The target is a TetR family transcriptional regulator C-terminal domain-containing protein from Pseudomonas.

Target sequence: MAVVAQRYTHRFREELLSIEGQHAKAPDRLTAYAALFERTFAKDRRLCVCGMLGAESDSLPDAVVSEVERFFKVNLDWLTLVVADGQRAALITSNSTPEALAEAFLCALEGSMMVGRGMRSSRGPAEVGNTFLSTVLT

Starting nanobody, numbered sequentially along the chain: QVQLVESGGGLVQPGGSLRLSCVDSRSTISKSMNNWYRQAPGKERELVAALFIDGLTLYADSVKGRFTISRDNAKNTVYLQMRDLKPEDTAVYYCNLKLSDSSISDPWGQGTQVTVSS

Structure prediction before any mutation:
Amino acid sequence: MAVVAQRYTHRFREELLSIEGQHAKAPDRLTAYAALFERTFAKDRRLCVCGMLGAESDSLPDAVVSEVERFFKVNLDWLTLVVADGQRAALITSNSTPEALAEAFLCALEGSMMVGRGMRSSRGPAEVGNTFLSTVLT
Amino acid sequence: QVQLVESGGGLVQPGGSLRLSCVDSRSTISKSMNNWYRQAPGKERELVAALFIDGLTLYADSVKGRFTISRDNAKNTVYLQMRDLKPEDTAVYYCNLKLSDSSISDPWGQGTQVTVSS
Repeated sequence: MAVVAQRYTHRFREELLSIEGQHAKAPDRLTAYAALFERTFAKDRRLCVCGMLGAESDSLPDAVVSEVERFFKVNLDWLTLVVADGQRAALITSNSTPEALAEAFLCALEGSMMVGRGMRSSRGPAEVGNTFLSTVLT
Repeated sequence: QVQLVESGGGLVQPGGSLRLSCVDSRSTISKSMNNWYRQAPGKERELVAALFIDGLTLYADSVKGRFTISRDNAKNTVYLQMRDLKPEDTAVYYCNLKLSDSSISDPWGQGTQVTVSS
């Protein structure tokens, strides 16, 4: 389980840099992140492994908990930087802190898979994430 | 308000080495994501190296194994150590500092010229 979380963290670091290289503006970077999330986890209606392990963290070995925490921190740090850029550029209209908005966005992507699986919906993180973004983008 | 200064560029022979420095007198480098970019004449700016907030590094394929990004928190400085330099590494090198505080601007410095003569 810890090795699986480490592999996702490594993959996402590379994908985050790829998104930065392909998109200059925060809205495009956030949209690309939602698409990354979908092609990584929602294919065949899979759940995010780190989201599932996080929900059970009280009963897991410290090594697993630490790797899950690292995955979320890497992603939240990067998303916070993107949101901060978007707010500075007046492309994001929310008055929330960049940290809070980034966390809300990631939670929407994670929750979309849990809710979608429970409802047997074909909607995934890309569609739900874009709905979230439409409420905060100019 | 932000004073980001790149230095350490110059003229070097192929196979040589240089160390670029990036100093931000205003902020704490350890709380930012630090990237080095380069732009050759007539080409687009490209990412060379990234240093994540947690200290992990990634590199462009063209420089992997030859360049090393690092930081010294005590000196509030980010470095790009360049080894085995090639003529195609000739470019203006820019340090970019990404901050989580939306009220602070993220300016680019003027860059530092690296020239590798063949």

All structures and changes in binding here are computed, not measured.

Q: The starting nanobody is the first reference, and it has no reliable placement on the target. What happens when it takes Asp54→Ser in CDR2 and Leu99→Phe in CDR3?

A: The variant is a poorer predicted binder and is dropped. Removing a negative charge and adding an aromatic ring leaves the placement uncertain, so no contacts explain the decline.

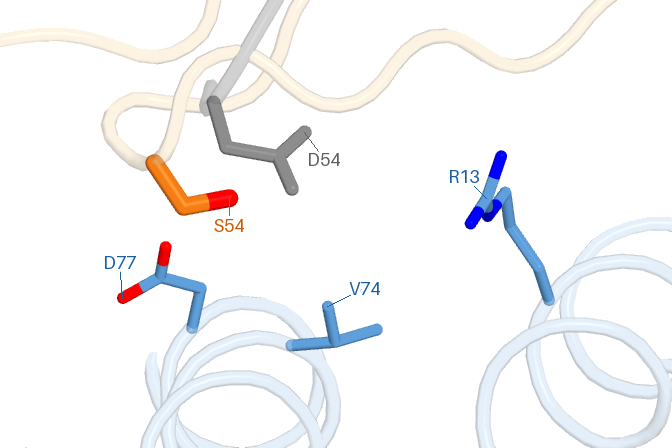
Asp54→Ser with target Arg13, Val74 and Asp77, showing the old side chain in gray, the new one in orange and the target's residues in blue. Each close-up shows one of several predicted models, with close polar atoms joined by dashes; the text follows the consensus of the predictions, so the two can differ.

Q: What about Ser100→Trp, Ile104→Ser and Ser105→Asp, all at CDR3 positions without established contacts?

A: This too is a poorer predicted binder, and the reference stays. The loop gains a large ring and an acid and loses a hydrophobic side chain, but no dependable interface emerges to interpret.

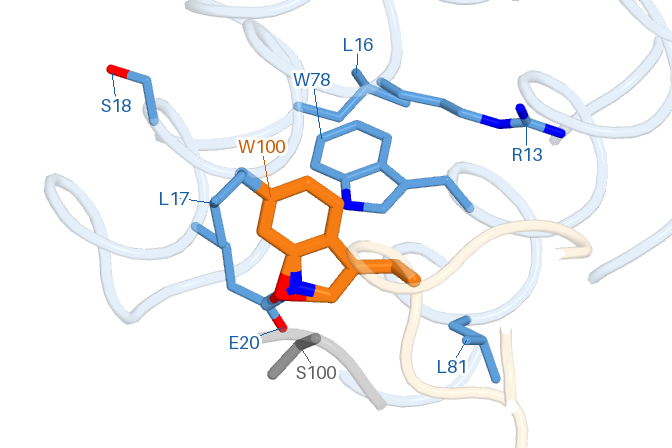
Ser100→Trp, with the old binder superimposed on the new pose, among target residues including Arg13, Leu17, Glu20, Trp78 and Leu81.

Q: Neither Met33 in CDR1 nor Ile104 in CDR3 has a known partner. How do Met33→Ile and Ile104→Leu fare?

A: They give a poorer predicted binder and are discarded. Both mutations change shape while staying hydrophobic, and with the pose still unresolved, the cause is unclear.

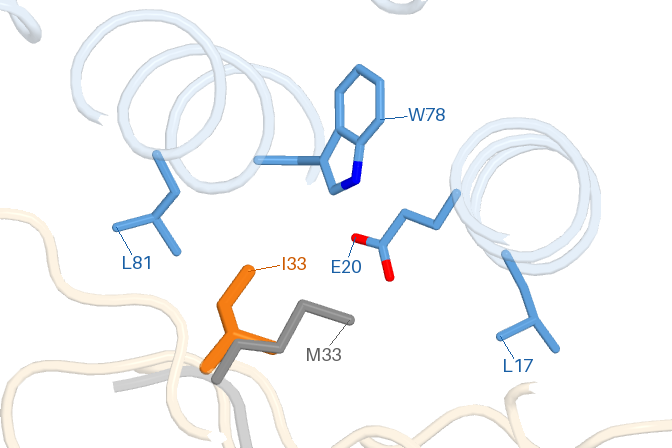
Met33→Ile with target Leu17, Glu20, Trp78 and Leu81.

Q: The next round makes Phe52→Gln in CDR2 and Asp106→Trp in CDR3, again without contacts to go on. What follows?

A: The result is a poorer predicted binder, so neither is kept. One loop loses a ring and the other gains one, yet the nanobody still has no credible position on the target.

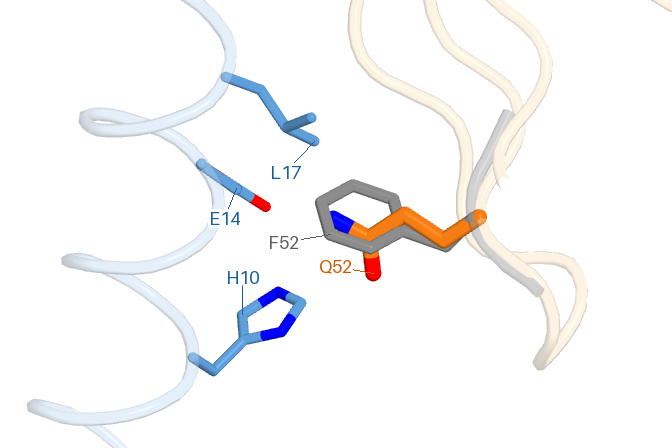
Phe52→Gln, with the old binder superimposed on the new pose, beside target His10, Glu14 and Leu17.

Q: What do Lys98→Arg, Leu99→Phe and Ser102→Pro do to CDR3, whose position against the target is undefined?

A: They make a better predicted binder, which becomes the reference, and a well-defined pose appears. Binder Arg98 forms salt bridges with target Glu20 and Asp85, although the target's positive Arg29 is nearby. Binder Pro102 rests against target Ala84, Gln87 and Pro98, and both it and Phe99 make backbone hydrogen bonds to target Arg88.

Arginine's broad charged tip suits neighboring acids, and proline may stiffen the loop. The credit cannot be divided, though Phe99 with Ser54 did not produce this pose earlier.

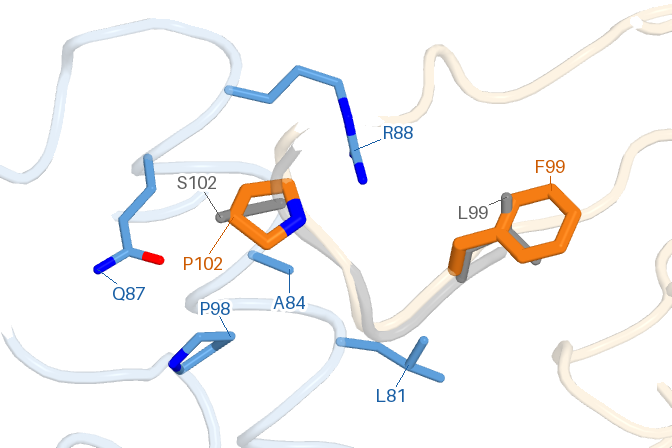
Ser102→Pro and Leu99→Phe with target Leu81, Ala84, Gln87, Arg88 and Pro98.

Q: Binder Leu56 in CDR2 lies against target Arg13, Phe99 bonds to target Arg88, and Ser100 only grazes the area around target Thr80 and Leu81. What comes of Leu56→Arg, Phe99→Val and Ser100→His?

A: The variant is a comparable predicted binder, and the reference stands. Val99 keeps the backbone hydrogen bond, which evidently needs no ring. His100 packs against target Thr80 and Leu81 and hydrogen-bonds to the backbone of target Asp77. Binder Phe52 and Ile53 also gain packing. Arg56 still touches target Arg13, but brings positive charge near it and target Arg70, which may cancel the gains.

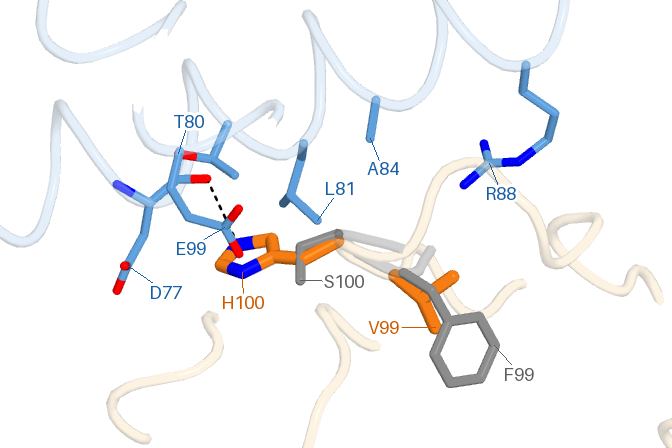
Ser100→His and Phe99→Val with target Asp77, Thr80, Leu81, Ala84, Arg88 and Glu99.

Q: Binder Arg98 pairs with target Glu20 and Asp85, while Ile104 makes a backbone hydrogen bond to target Arg88. What is the effect of Arg98→Ile and Ile104→Glu?

A: This is a far poorer predicted binder and is set aside. The defined pose disappears. Isoleucine cannot pair with the target's acids, a likely cause, although the new charge at binder position 104 may contribute.

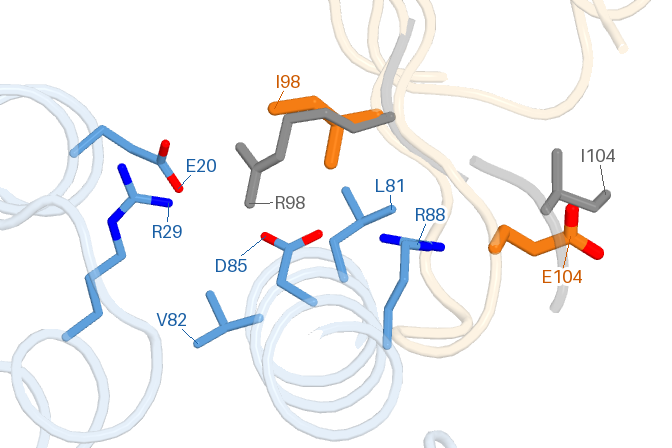
Arg98→Ile and Ile104→Glu, superimposed on the earlier design's pose, with target Glu20, Arg29, Leu81, Val82, Asp85 and Arg88.

Q: Binder Met33 touches target Leu81, and Leu58 in CDR2 touches target Arg13 and Leu17. Pro102 meets target Ala84, Gln87, Arg88 and Pro98. How does the design respond to Met33→Val, Leu58→Pro and Pro102→Gln?

A: It becomes a far poorer predicted binder with no reliable pose, so the reference stays. Valine has less reach than methionine, proline at 58 could distort the backbone, and glutamine at 102 could loosen CDR3. Any of these may be responsible.

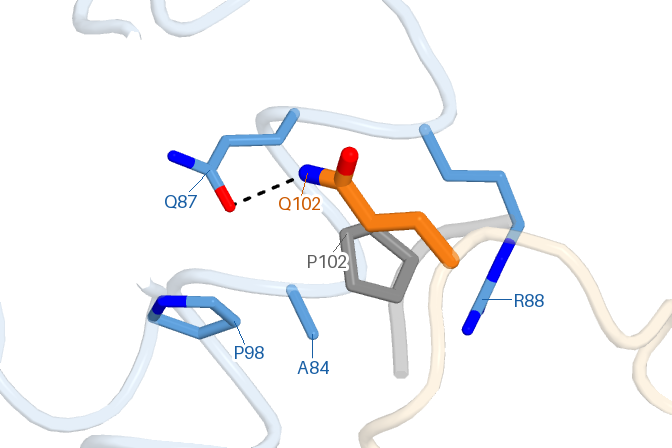
Pro102→Gln with target Ala84, Gln87, Arg88 and Pro98.

Q: Binder Leu56 and Leu58 both lean on target Arg13, and Leu58 also reaches target Leu17. What happens with Leu56→Ile and Leu58→Ala?

A: A better predicted binder results, and it becomes the reference. Ile56 stays against target Arg13, while Ala58 retains only target Leu17. Elsewhere, binder Met33 gains target Trp78, Asn35 hydrogen-bonds to target Glu20, and framework Leu47 meets target Gly21, though binder Pro102 leaves target Gln87. Less bulk at 58 may let this face settle closer, but the two mutations are not separated.

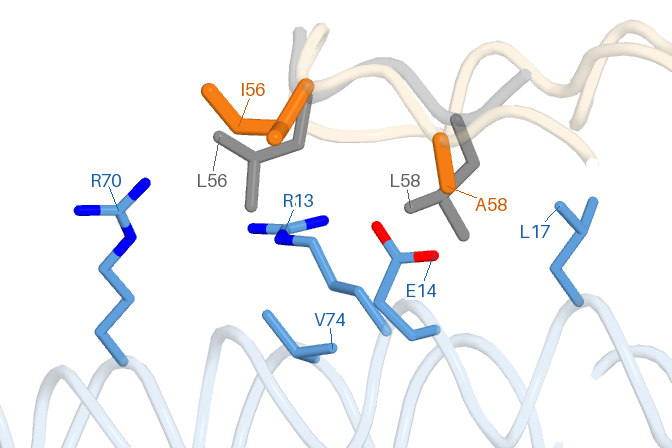
Leu58→Ala and Leu56→Ile with target Arg13, Glu14, Leu17, Arg70 and Val74.

Q: Binder Ile53 in CDR2 sits against target Leu81. What does Ile53→Leu do by itself?

A: It yields a better predicted binder and is carried forward. Leu53 touches target Asp77 as well as Leu81, while binder Ala58 gains packing with target Arg13, and binder Arg98 with target Glu20. Leucine is the same size as isoleucine but branches farther from the backbone, which probably fits this helix surface better.

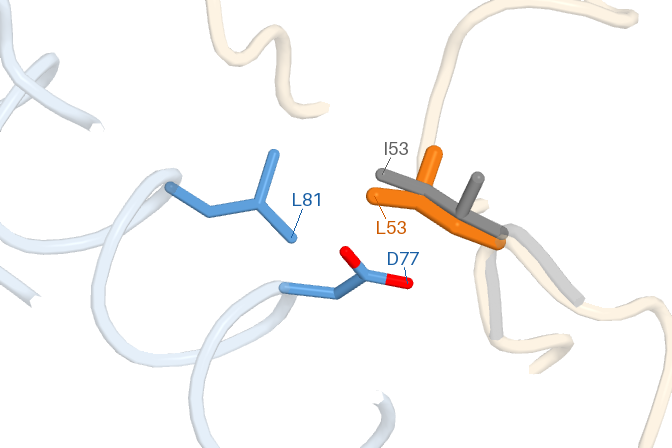
Ile53→Leu with target Asp77 and Leu81.

Q: Binder Ser100 brushes target Thr80, Leu81 and their neighbors, and Ser103 has no lasting contact. How do Ser100→Lys and Ser103→Arg compare?

A: The pair makes a better predicted binder, the new reference. Lys100 lies along target Thr80 and Leu81 and forms a salt bridge with target Asp77, despite the nearby positive charge of target Lys73. Arg103 finds no steady partner, and binder Met33 and Arg98 lose packing against target Glu20. Lysine's reach and charge are the likelier explanation, although an indirect effect of Arg103 remains possible.

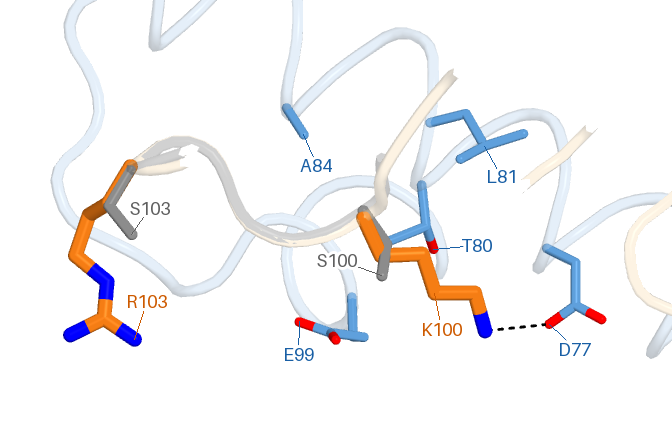
Ser100→Lys and Ser103→Arg with target Asp77, Thr80, Leu81, Ala84 and Glu99.

Q: Binder Arg98 bridges target Glu20 and Asp85 and touches target Leu81. Binder Pro102 rests on target Ala84 and Pro98 and bonds to target Arg88. What follows from Arg98→His and Pro102→Tyr?

A: The variant is a poorer predicted binder and is not kept. His98 still touches target Leu81, but offers the acids hydrogen bonds in place of salt bridges. Tyr102 preserves proline's contacts and adds target Gln87. Binder Asp106 gains packing with target Arg88, while Ala58 loses target Arg13. Lost charge pairing, lost loop rigidity or both probably outweigh the added contacts.

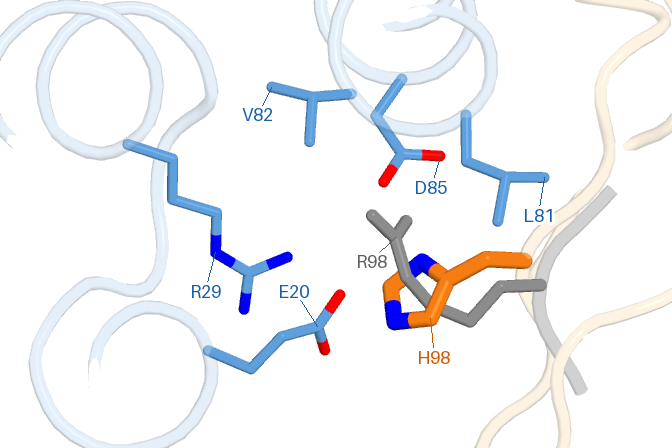
Arg98→His with target Glu20, Arg29, Leu81, Val82 and Asp85.

Q: In CDR2, Ile56 lies against target Arg13, Thr57 skims it, and Ala58 touches both it and target Leu17. What about Ile56→Val, Thr57→Ala and Ala58→Asn?

A: This is an about equally good predicted binder, so the reference remains. Val56 and Asn58 both contact target Arg13, Asn58 no longer packs against target Leu17, and Ala57 has no steady partner. The stretch seems to tolerate modest changes in size and polarity.

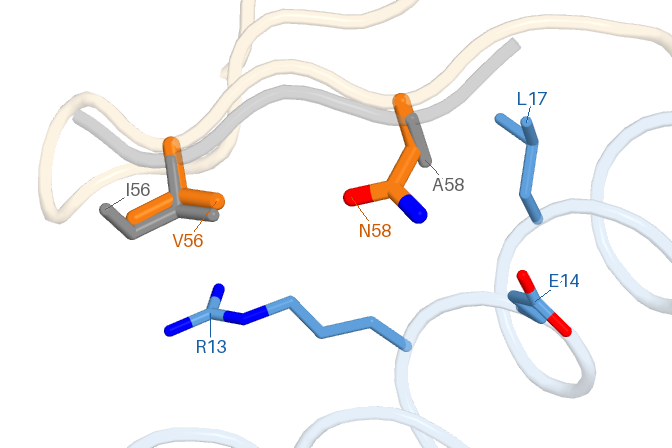
Ala58→Asn and Ile56→Val with target Arg13, Glu14 and Leu17.

Q: Binder Thr57 is only lightly in touch with target Arg13, and Ile104 makes a backbone hydrogen bond to target Arg88. What do Thr57→Pro and Ile104→Tyr bring?

A: They bring a better predicted binder, and both enter the reference. Pro57 and Tyr104 keep the same contacts as their predecessors, so direct interactions do not explain the gain. Binder Met33 and Arg98 regain packing against target Glu20, perhaps through a small shift in loop shape.

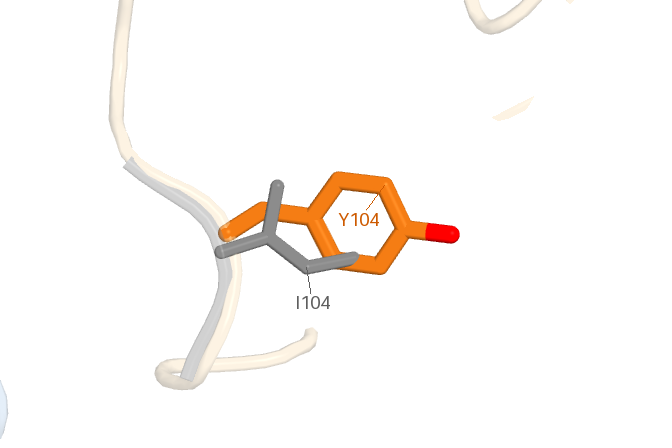
Ile104→Tyr, with no target residue close enough to be drawn.

Q: Binder Tyr59 in CDR2 grazes target Leu17. Arg98 now forms a salt bridge with target Glu20, packs against it and target Leu81, and bonds to the Leu81 backbone. How do Tyr59→Asn and Arg98→Tyr fare?

A: They produce a poorer predicted binder and are dropped. Tyr98 packs against target Glu20, Leu81 and Asp85 and hydrogen-bonds to target Arg29, but the salt bridge is gone. Asn59 remains marginal, and binder Ala58 loses target Arg13 and Leu17. A neutral ring probably cannot replace the charge at 98, though removing Tyr59 may also unsettle CDR2.

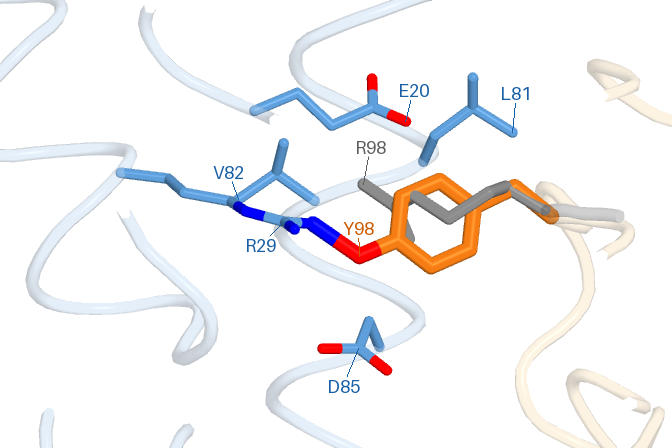
Arg98→Tyr with target Glu20, Arg29, Leu81, Val82 and Asp85.

Q: Binder Pro57 skims target Arg13, Arg98 pairs with target Glu20, and Ser105 skims target Arg88. What happens with Pro57→Glu, Arg98→Asp and Ser105→Glu?

A: The design is a far poorer predicted binder, loses its defined pose and is discarded. Asp98 would face the like charges of target Glu20 and Asp85. That repulsion is a plausible cause, though the other new acids are not tested separately.

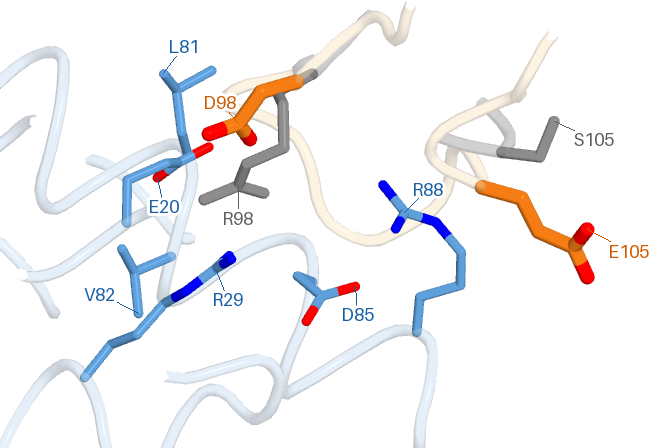
Arg98→Asp and Ser105→Glu, superimposed on the earlier design's pose, with target Glu20, Arg29, Leu81, Val82, Asp85 and Arg88.

Q: Binder Asp54 forms a salt bridge with target Arg13, and Asp101 in CDR3 lightly touches target Ala84 and Arg88. What is the result of Asp54→Ser and Asp101→Leu?

A: The variant is a poorer predicted binder, and the reference holds. Ser54 gives up the salt bridge and merely brushes target Val74, while Leu101 makes a backbone hydrogen bond to target Arg88. Binder Phe52 gains target Val74 and Trp78, and Ile56 gains target Arg70. However, binder Ala58 loses target Arg13, and Arg98 loses its bond to the target Leu81 backbone. The missing salt bridge probably matters more than the new packing, though Leu101 may share the blame.

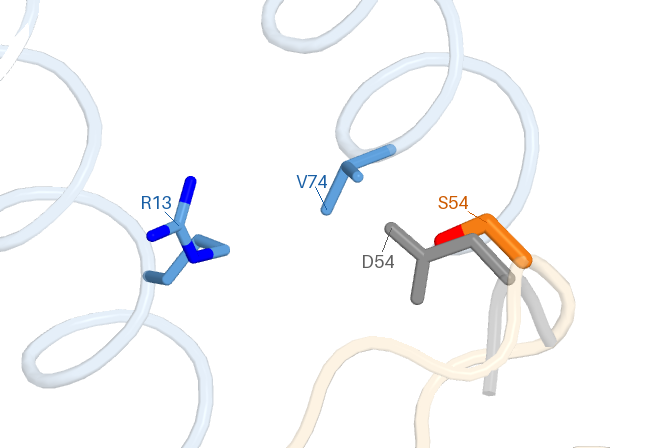
Asp54→Ser with target Arg13 and Val74.

The best design overall is the reference reached with Thr57→Pro and Ile104→Tyr. It is a far better predicted binder than the start, with a confidently modelled interface.

Final sequence: QVQLVESGGGLVQPGGSLRLSCVDSRSTISKSMNNWYRQAPGKERELVAALFLDGIPAYADSVKGRFTISRDNAKNTVYLQMRDLKPEDTAVYYCNLRFKDPRYSDPWGQGTQVTVSS

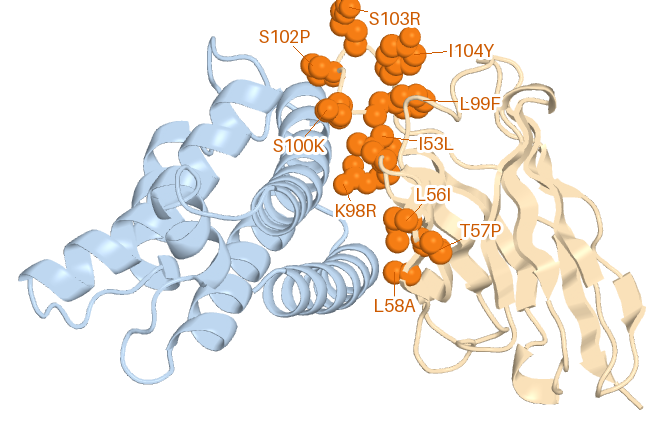
The whole final complex, with the target in pale blue, the binder in pale orange and side chains that differ from the start as orange spheres.

On this helical surface, the predictions favor complementary charges around a hydrophobic patch. The binder's Arg98 pairs with target Glu20, supported by a hydrogen bond from binder Asn35, and its Lys100 pairs with target Asp77. Binder Asp54 and Asp106 meet target Arg13 and Arg88, and framework Lys64 meets target Glu14. Among these, Arg98 has the most support, since every variant replacing it is a poorer predicted binder, though each carries other mutations too.

For packing, the predictions favor binder Met33 and Leu53 against target Leu81, with Leu53 the only gain traced to a single mutation. Binder Leu47, Phe52, Ile56 and a small residue at 58 cover the target helix from Arg13 to Gly21. Binder Pro102 sits against target Ala84 and Pro98 and, like Tyr104, makes a backbone hydrogen bond to target Arg88.

The predictions argue against a neutral or acidic residue at binder position 98 and, more tentatively, against losing Asp54 or Pro102, putting proline at 58, or adding positive charge at 56. Extra packing does not appear to make up for a lost salt bridge.